Designing a minibinder against a bacterial VOC domain-containing protein

The target is a VOC domain-containing protein from bacteria.

Target sequence: MIDHITIAVGDLEKSKLFYERAFEPLGYRLSFGKEGVFWAFDVGGSLFEIQHTDDKPPLTRLHVAFRVRSRAEVEAFYRAALEAGAGDNGAPGPRPEYEENYYACFVLDPDGYNIEAMLNEPAPQG

Starting binder sequence: GRIIYSYRYTFSNGDVIEVERDTETKKMVIKEVPDKPDLEMALPEALFAALDSEDVPAEIAAGLKRYAAANGLELVSVEVERLN

Predicted structure:
Amino acid sequence: MIDHITIAVGDLEKSKLFYERAFEPLGYRLSFGKEGVFWAFDVGGSLFEIQHTDDKPPLTRLHVAFRVRSRAEVEAFYRAALEAGAGDNGAPGPRPEYEENYYACFVLDPDGYNIEAMLNEPAPQG
Amino acid sequence: GRIIYSYRYTFSNGDVIEVERDTETKKMVIKEVPDKPDLEMALPEALFAALDSEDVPAEIAAGLKRYAAANGLELVSVEVERLN
Repeated sequence: MIDHITIAVGDLEKSKLFYERAFEPLGYRLSFGKEGVFWAFDVGGSLFEIQHTDDKPPLTRLHVAFRVRSRAEVEAFYRAALEAGAGDNGAPGPRPEYEENYYACFVLDPDGYNIEAMLNEPAPQG
Repeated sequence: GRIIYSYRYTFSNGDVIEVERDTETKKMVIKEVPDKPDLEMALPEALFAALDSEDVPAEIAAGLKRYAAANGLELVSVEVERLN
């Protein structure tokens, strides 16, 4: 799937601290970086990188969804992200308008990027 | 206990890459890297491959040897130093 992604951020250290806290319940960890330049998170075998920019154009929409393993992980991510200062963009819950058995939450990161944690649950029998 | 290592990689053209690693958190911080476009991809790949390896400086070296060969260089030394 995606091997790695790099997103531009206006305040590198603020975003580093935010993602360290928000990702903690998912087991995603800060792995390496260069101070003032970028930080890379291991998000389950792929890299999620935040890179400093002084020159970010006016905010456009950016959306990243992390597939997680349980409703509990969606809920824990949401809580941790809000405690780390995220904007609320959708509390954990079913999203049947997207797909049957879709469960997700949405938060806004320090740059206003829409970060989602989601899973598809097995269809009910019968 | 926590140990901080410095890994210093020197190439045949005199370029140097230096990475510090915290053995407790496994976090690595790039302290020195040449301004080379191909290295902007190759170094992160080498670091990611090494994160959970049993011999981190050797696994980084393996990735950097591939970068060196692709660029007409050789990795000529790997120096590991405990900082604390």

All structures here are computed, and each effect on binding is a model's judgement of the interface rather than a measurement.

The first design changes binder lysine 27 to glutamate, methionine 28 to glutamate and leucine 47 to serine. Predicted binding is much weaker, and the model cannot place the binder reliably. In the starting design, Lys27 lies against target Leu30, the backbone of Met28 hydrogen bonds with target Ser31 and Gly33, and binder Leu47 rests on target Phe32. Two acids and a small polar residue may suit this partly oily surface poorly.

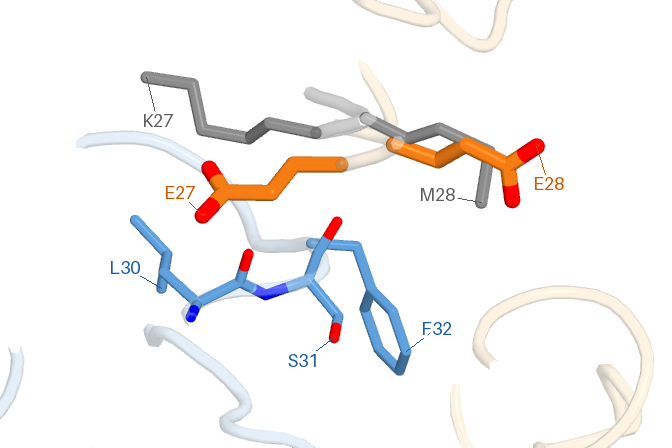
Methionine 28 to glutamate and lysine 27 to glutamate, laid onto the earlier pose near target Leu30, Ser31 and Phe32, with old side chains gray, new ones orange and target residues blue. The close-ups each come from a single predicted structure, whose polar contacts are dashed; the text follows the consensus of the predictions, so the two can differ.

The next design combines methionine 28 to glutamate with isoleucine 30 to valine. It is predicted to bind far more weakly, with no dependable pose. Both positions belong to the binder's third strand, which pairs with a target strand. Binder Ile30 makes a backbone hydrogen bond to target Gly33 and packs against Gly33, Lys34 and Phe38. Valine offers one carbon less for that packing, while glutamate forms strands less readily than methionine.

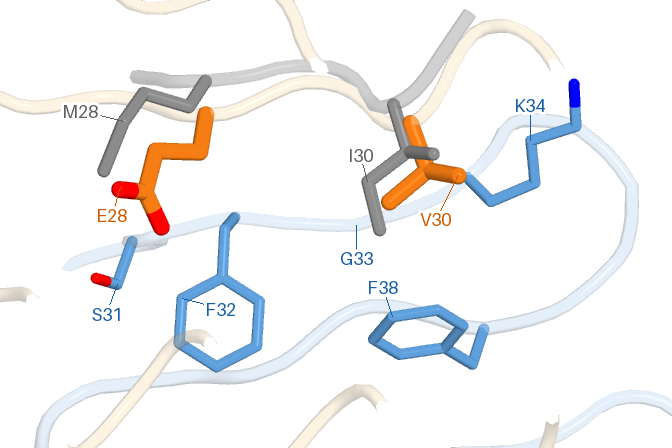
Isoleucine 30 to valine and methionine 28 to glutamate, with target Ser31, Gly33, Lys34 and Phe38.

Changing lysine 26 to arginine, valine 29 to isoleucine and leucine 47 to alanine makes the binder much less likely to bind, by the model. Its placement becomes uncertain. Originally, Lys26 only grazes target Ser31, and Val29 sits against target Trp39. Those two substitutions are conservative, so a plausible suspect is alanine, which removes most of the side chain that meets target Phe32.

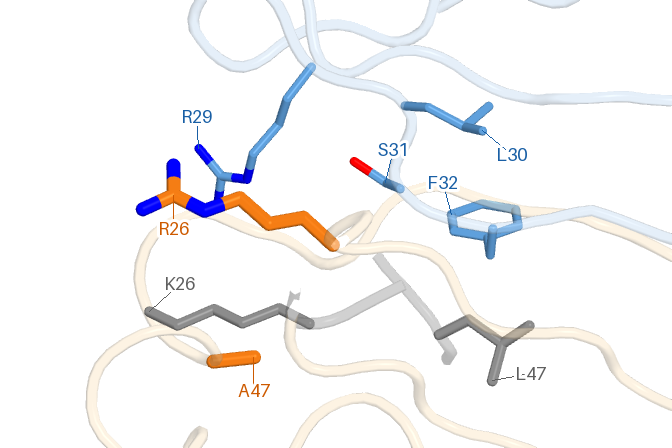
Lysine 26 to arginine and leucine 47 to alanine, laid onto the earlier pose near target Arg29, Leu30, Ser31 and Phe32.

With methionine 28 to valine and isoleucine 30 to tyrosine, predicted binding is much weaker. No trustworthy pose emerges. Both new residues are generally comfortable in strands, so the difficulty may be shape: a large tyrosine ring might not fit where isoleucine meets target Lys34 and Phe38.

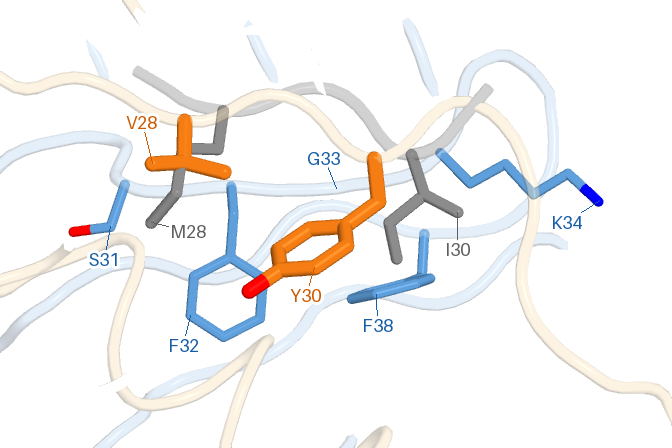
Isoleucine 30 to tyrosine and methionine 28 to valine, laid onto the earlier pose near target Ser31, Gly33, Lys34 and Phe38.

Another design takes valine 29 to serine, phenylalanine 48 to isoleucine and leucine 51 to methionine. The model finds it far less likely to bind and gives it no firm position. In the binder's first helix, Phe48 normally spans target Phe32, Asp42, Gly45 and Leu47, and Leu51 touches target Ser31. Isoleucine may not replace that broad ring, and serine offers target Trp39 less nonpolar surface than valine does.

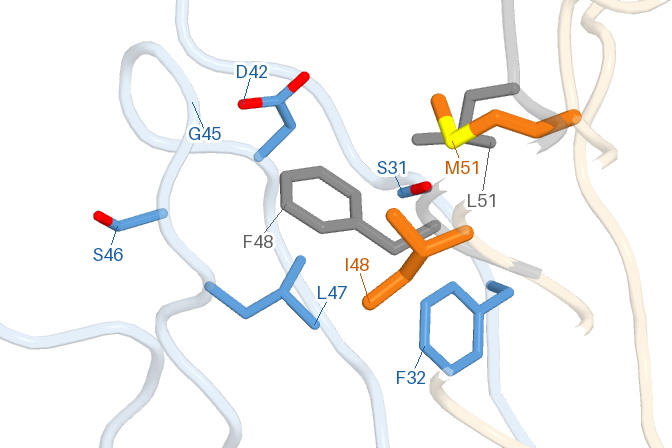
Phenylalanine 48 to isoleucine and leucine 51 to methionine, with target Ser31, Phe32, Asp42, Gly45 and Leu47.

Methionine 41 to tyrosine, together with leucine 47 to alanine, is predicted to bind much more weakly. The pose is again unreliable. Met41, in the first helix, only brushes target His4, so it has little contact to lose. The recurring alanine points toward lost packing on target Phe32, although the bulkier tyrosine could also interfere.

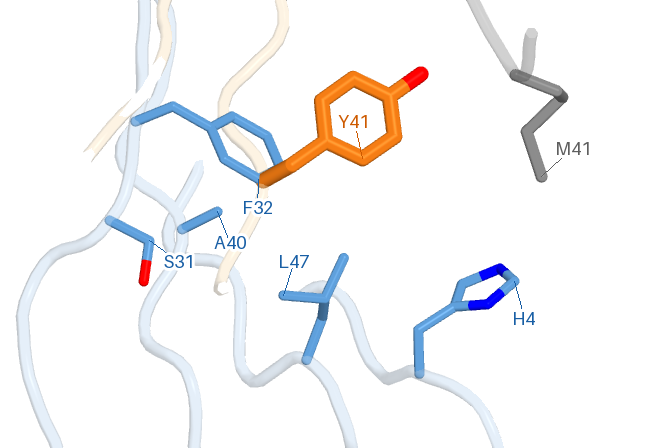
Methionine 41 to tyrosine, laid onto the earlier pose near target His4, Phe32 and Leu47.

The next substitutions are methionine 28 to valine, isoleucine 30 to valine and leucine 51 to phenylalanine. Predicted binding is weaker, and the model is unsure where the binder sits. All three positions remain hydrophobic, which suggests that oiliness alone is not enough. The shorter residue 30 may fit target Phe38 less well, or a ring at 51 may crowd target Ser31.

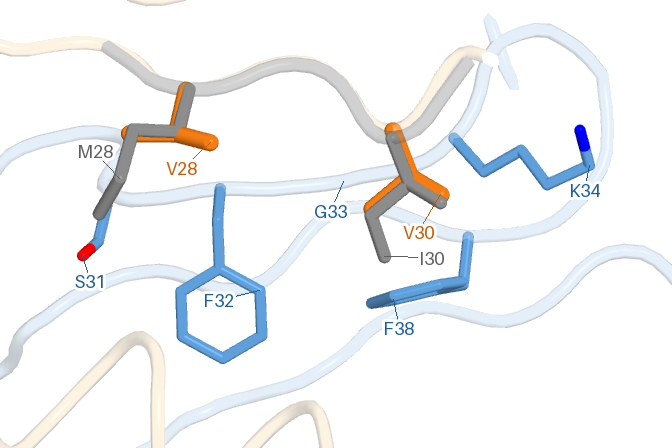
Isoleucine 30 to valine and methionine 28 to valine, with target Ser31, Phe32, Gly33 and Phe38.

A design with isoleucine 30 to serine and phenylalanine 48 to histidine is far less likely to bind, by the model. It has no convincing pose. The original side chains meet target Phe38 and Phe32, respectively, and making both smaller and more polar probably removes hydrophobic packing from strand and helix at once.

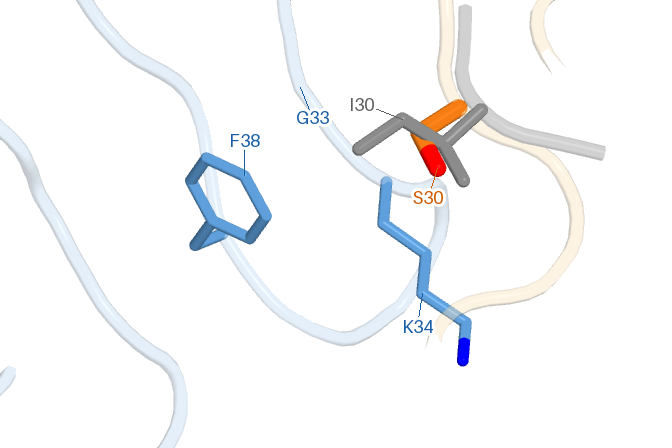
Isoleucine 30 to serine, with target Gly33, Lys34 and Phe38.

Replacing lysine 26 with isoleucine, isoleucine 30 with leucine and aspartate 52 with glutamate gives much weaker predicted binding. The model settles on no clear arrangement. Lys26 has little contact with the target, and Asp52, in a loop, has none that persists. Leucine matches isoleucine in size but branches farther from the backbone, which could alter the fit against target Phe38.

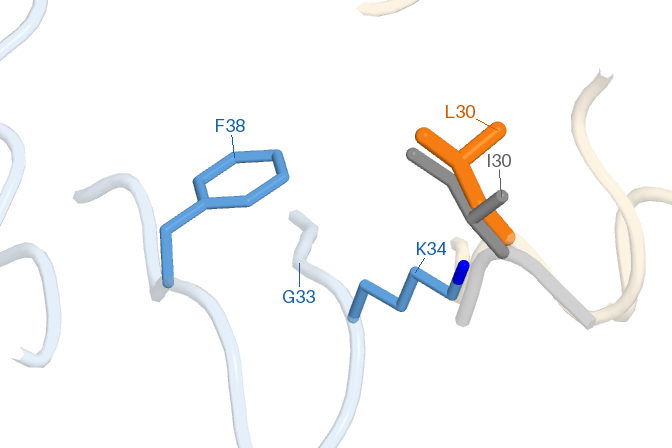
Isoleucine 30 to leucine, laid onto the earlier pose near target Gly33, Lys34 and Phe38.

The next design changes only lysine 27 to isoleucine. It is predicted to bind much more tightly and becomes the working design. Residue 27 packs against target Leu30 both before and after, so the gain seems to lie in the quality of that contact. Isoleucine gives the target's leucine an uncharged, hydrophobic partner, and its branching next to the backbone favors a strand, which may steady the pairing beside it.

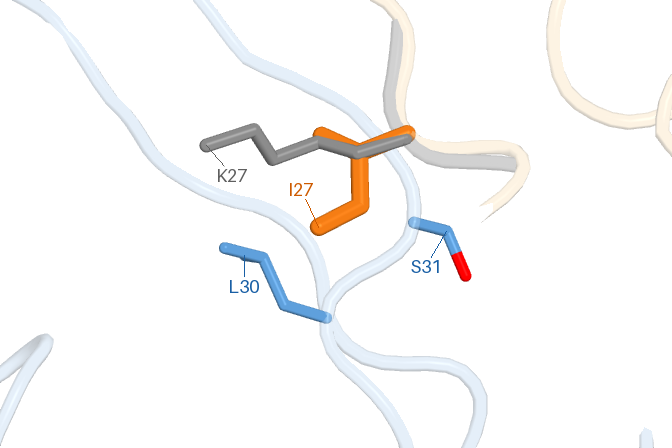
Lysine 27 to isoleucine, with target Leu30 and Ser31.

On this working design, isoleucine 30 to valine, leucine 47 to asparagine and phenylalanine 48 to tyrosine leave predicted binding far weaker. Even with Ile27, the binder cannot be placed with confidence. Asparagine would put a polar amide where leucine meets target Phe32, tyrosine adds a hydroxyl to a ring with close neighbors, and valine trims the packing on target Phe38. Any of these could contribute.

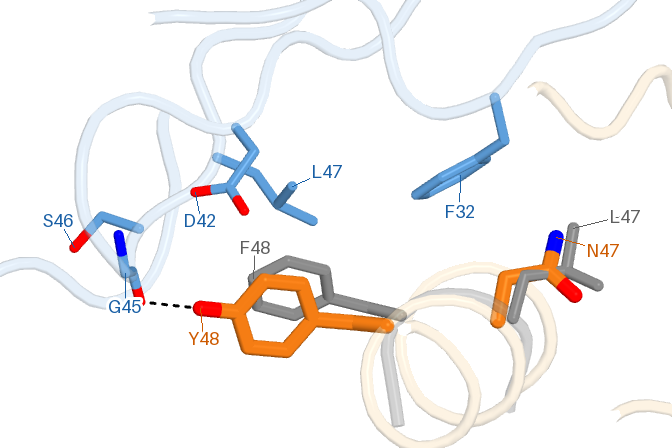
Phenylalanine 48 to tyrosine and leucine 47 to asparagine, with target Phe32, Asp42, Gly45 and Leu47.

With leucine 47 to phenylalanine alone, the binder is predicted to bind more weakly. The new ring still touches target Phe32, but the neighboring binder Phe48 loses its own contact with that residue. The larger side chain seems to displace its neighbor. Taken with the serine, alanine and asparagine designs, this suggests that position 47 prefers a hydrophobic residue of about leucine's size.

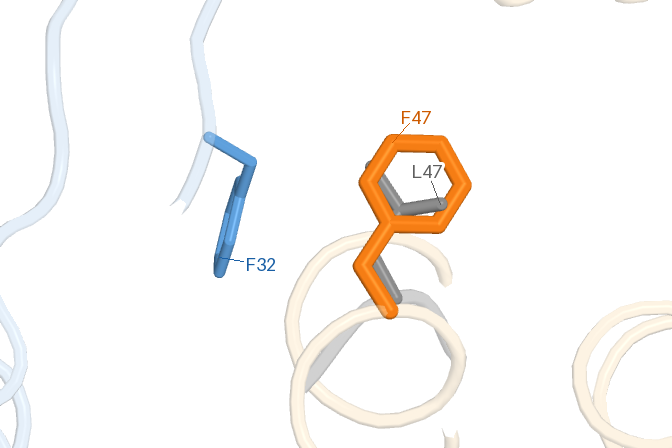
Leucine 47 to phenylalanine, with target Phe32.

Pairing methionine 28 to threonine with leucine 51 to lysine makes predicted binding stronger, and both substitutions join the working design. Thr28 keeps the backbone hydrogen bonds to target Ser31 and Gly33. Where Leu51 touched target Ser31, Lys51 lies against target Asp42 and forms a salt bridge with it. That charge pair, which methionine and phenylalanine could not offer, is an appealing explanation, but threonine also suits strands and neither substitution is tested alone.

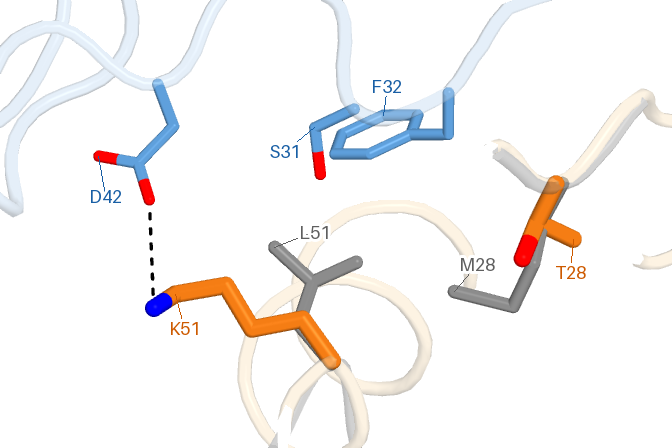
Methionine 28 to threonine and leucine 51 to lysine, with target Ser31, Phe32 and Asp42.

The following design carries proline 44 to serine, tyrosine 67 to tryptophan and alanine 70 to glutamate. By the model it is more likely to bind, so all three are carried forward. Ser44, in the first helix, touches target Phe32 just as proline did. Positions 67 and 70, in the second helix, have no lasting target contact before or after. The contacts do not explain this gain, which might come from within the binder's own fold.

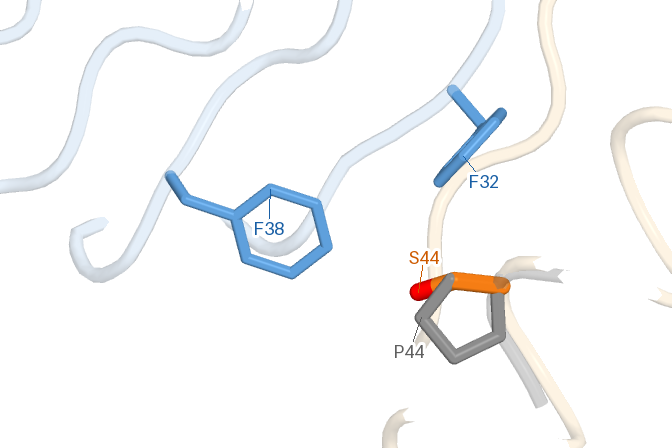
Proline 44 to serine, with target Phe32 and Phe38.

Changing isoleucine 27 to phenylalanine, isoleucine 30 to leucine and phenylalanine 48 to histidine gives a design predicted to bind far more weakly. Phe27 reaches beyond target Leu30 to Ser31, Phe32 and Trp39, while binder Val29 loses Trp39. The leucine at binder position 30 keeps isoleucine's contacts. His48 hydrogen bonds to the backbone of target Gly45 and still touches Gly45 and Leu47, but gives up Phe32 and Asp42. The new contacts apparently fail to repay the lost packing.

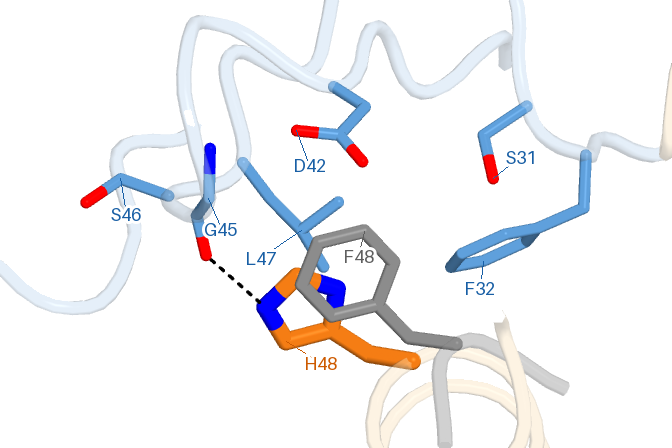
Phenylalanine 48 to histidine, with target Phe32, Asp42, Gly45 and Leu47.

With valine 29 to leucine, serine 44 to valine and alanine 62 to lysine, predicted binding is weaker. Leu29 still meets target Trp39, Val44 adds target Phe38 to its contact with Phe32, and position 62 in the second helix still makes no steady target contact. However, binder Asp52 now sits close to target Asp42. The larger side chains may shift the binder enough for these like charges to repel.

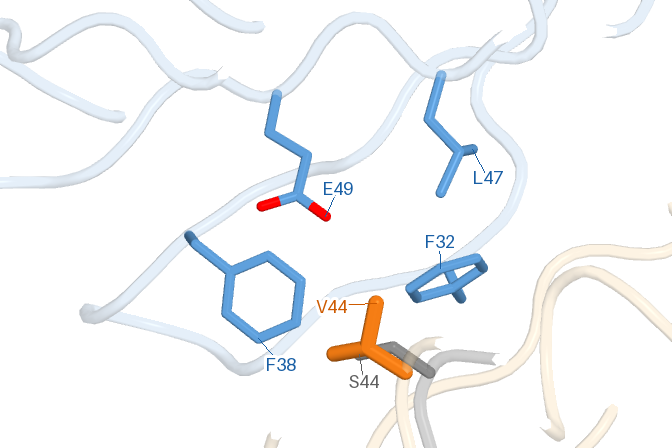
Serine 44 to valine, with target Phe32, Phe38, Leu47 and Glu49.

The best design overall carries Ile27, Thr28, Ser44, Lys51, Trp67 and Glu70. It is predicted to bind much more tightly than the starting binder, and the model is confident of its interface.

Final binder sequence: GRIIYSYRYTFSNGDVIEVERDTETKITVIKEVPDKPDLEMALSEALFAAKDSEDVPAEIAAGLKRWAAENGLELVSVEVERLN

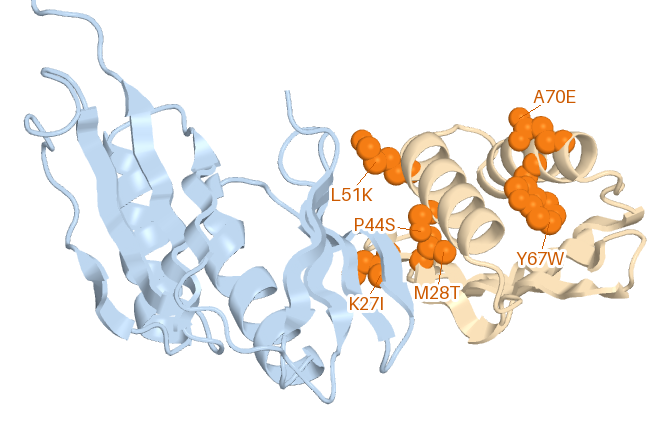
The whole final complex, with the target pale blue, the binder pale orange and side chains that differ from the start as orange spheres.

Against this target, the predictions favor a binder strand paired with target Ser31 and Gly33 through the backbones of residues 28 and 30. The best-supported choice is a branched, hydrophobic isoleucine at 27 against target Leu30. Threonine serves at 28, valine at 29 against target Trp39, and isoleucine at 30 against target Lys34 and Phe38. Every design replacing residue 29 or 30 scores less well, though always with other substitutions present.

In the helix, the predictions favor a small serine at 44, leucine at 47 and phenylalanine at 48, all gathered on target Phe32, with a positive lysine at 51 beside target Asp42. They argue against extra bulk at 47 and, less directly, against small or polar residues at 30, 47 and 48, glutamate at 27 or 28, and negative charge near target Asp42. A new contact appears to be of little use when it costs the packing already made on target Phe32 or Trp39.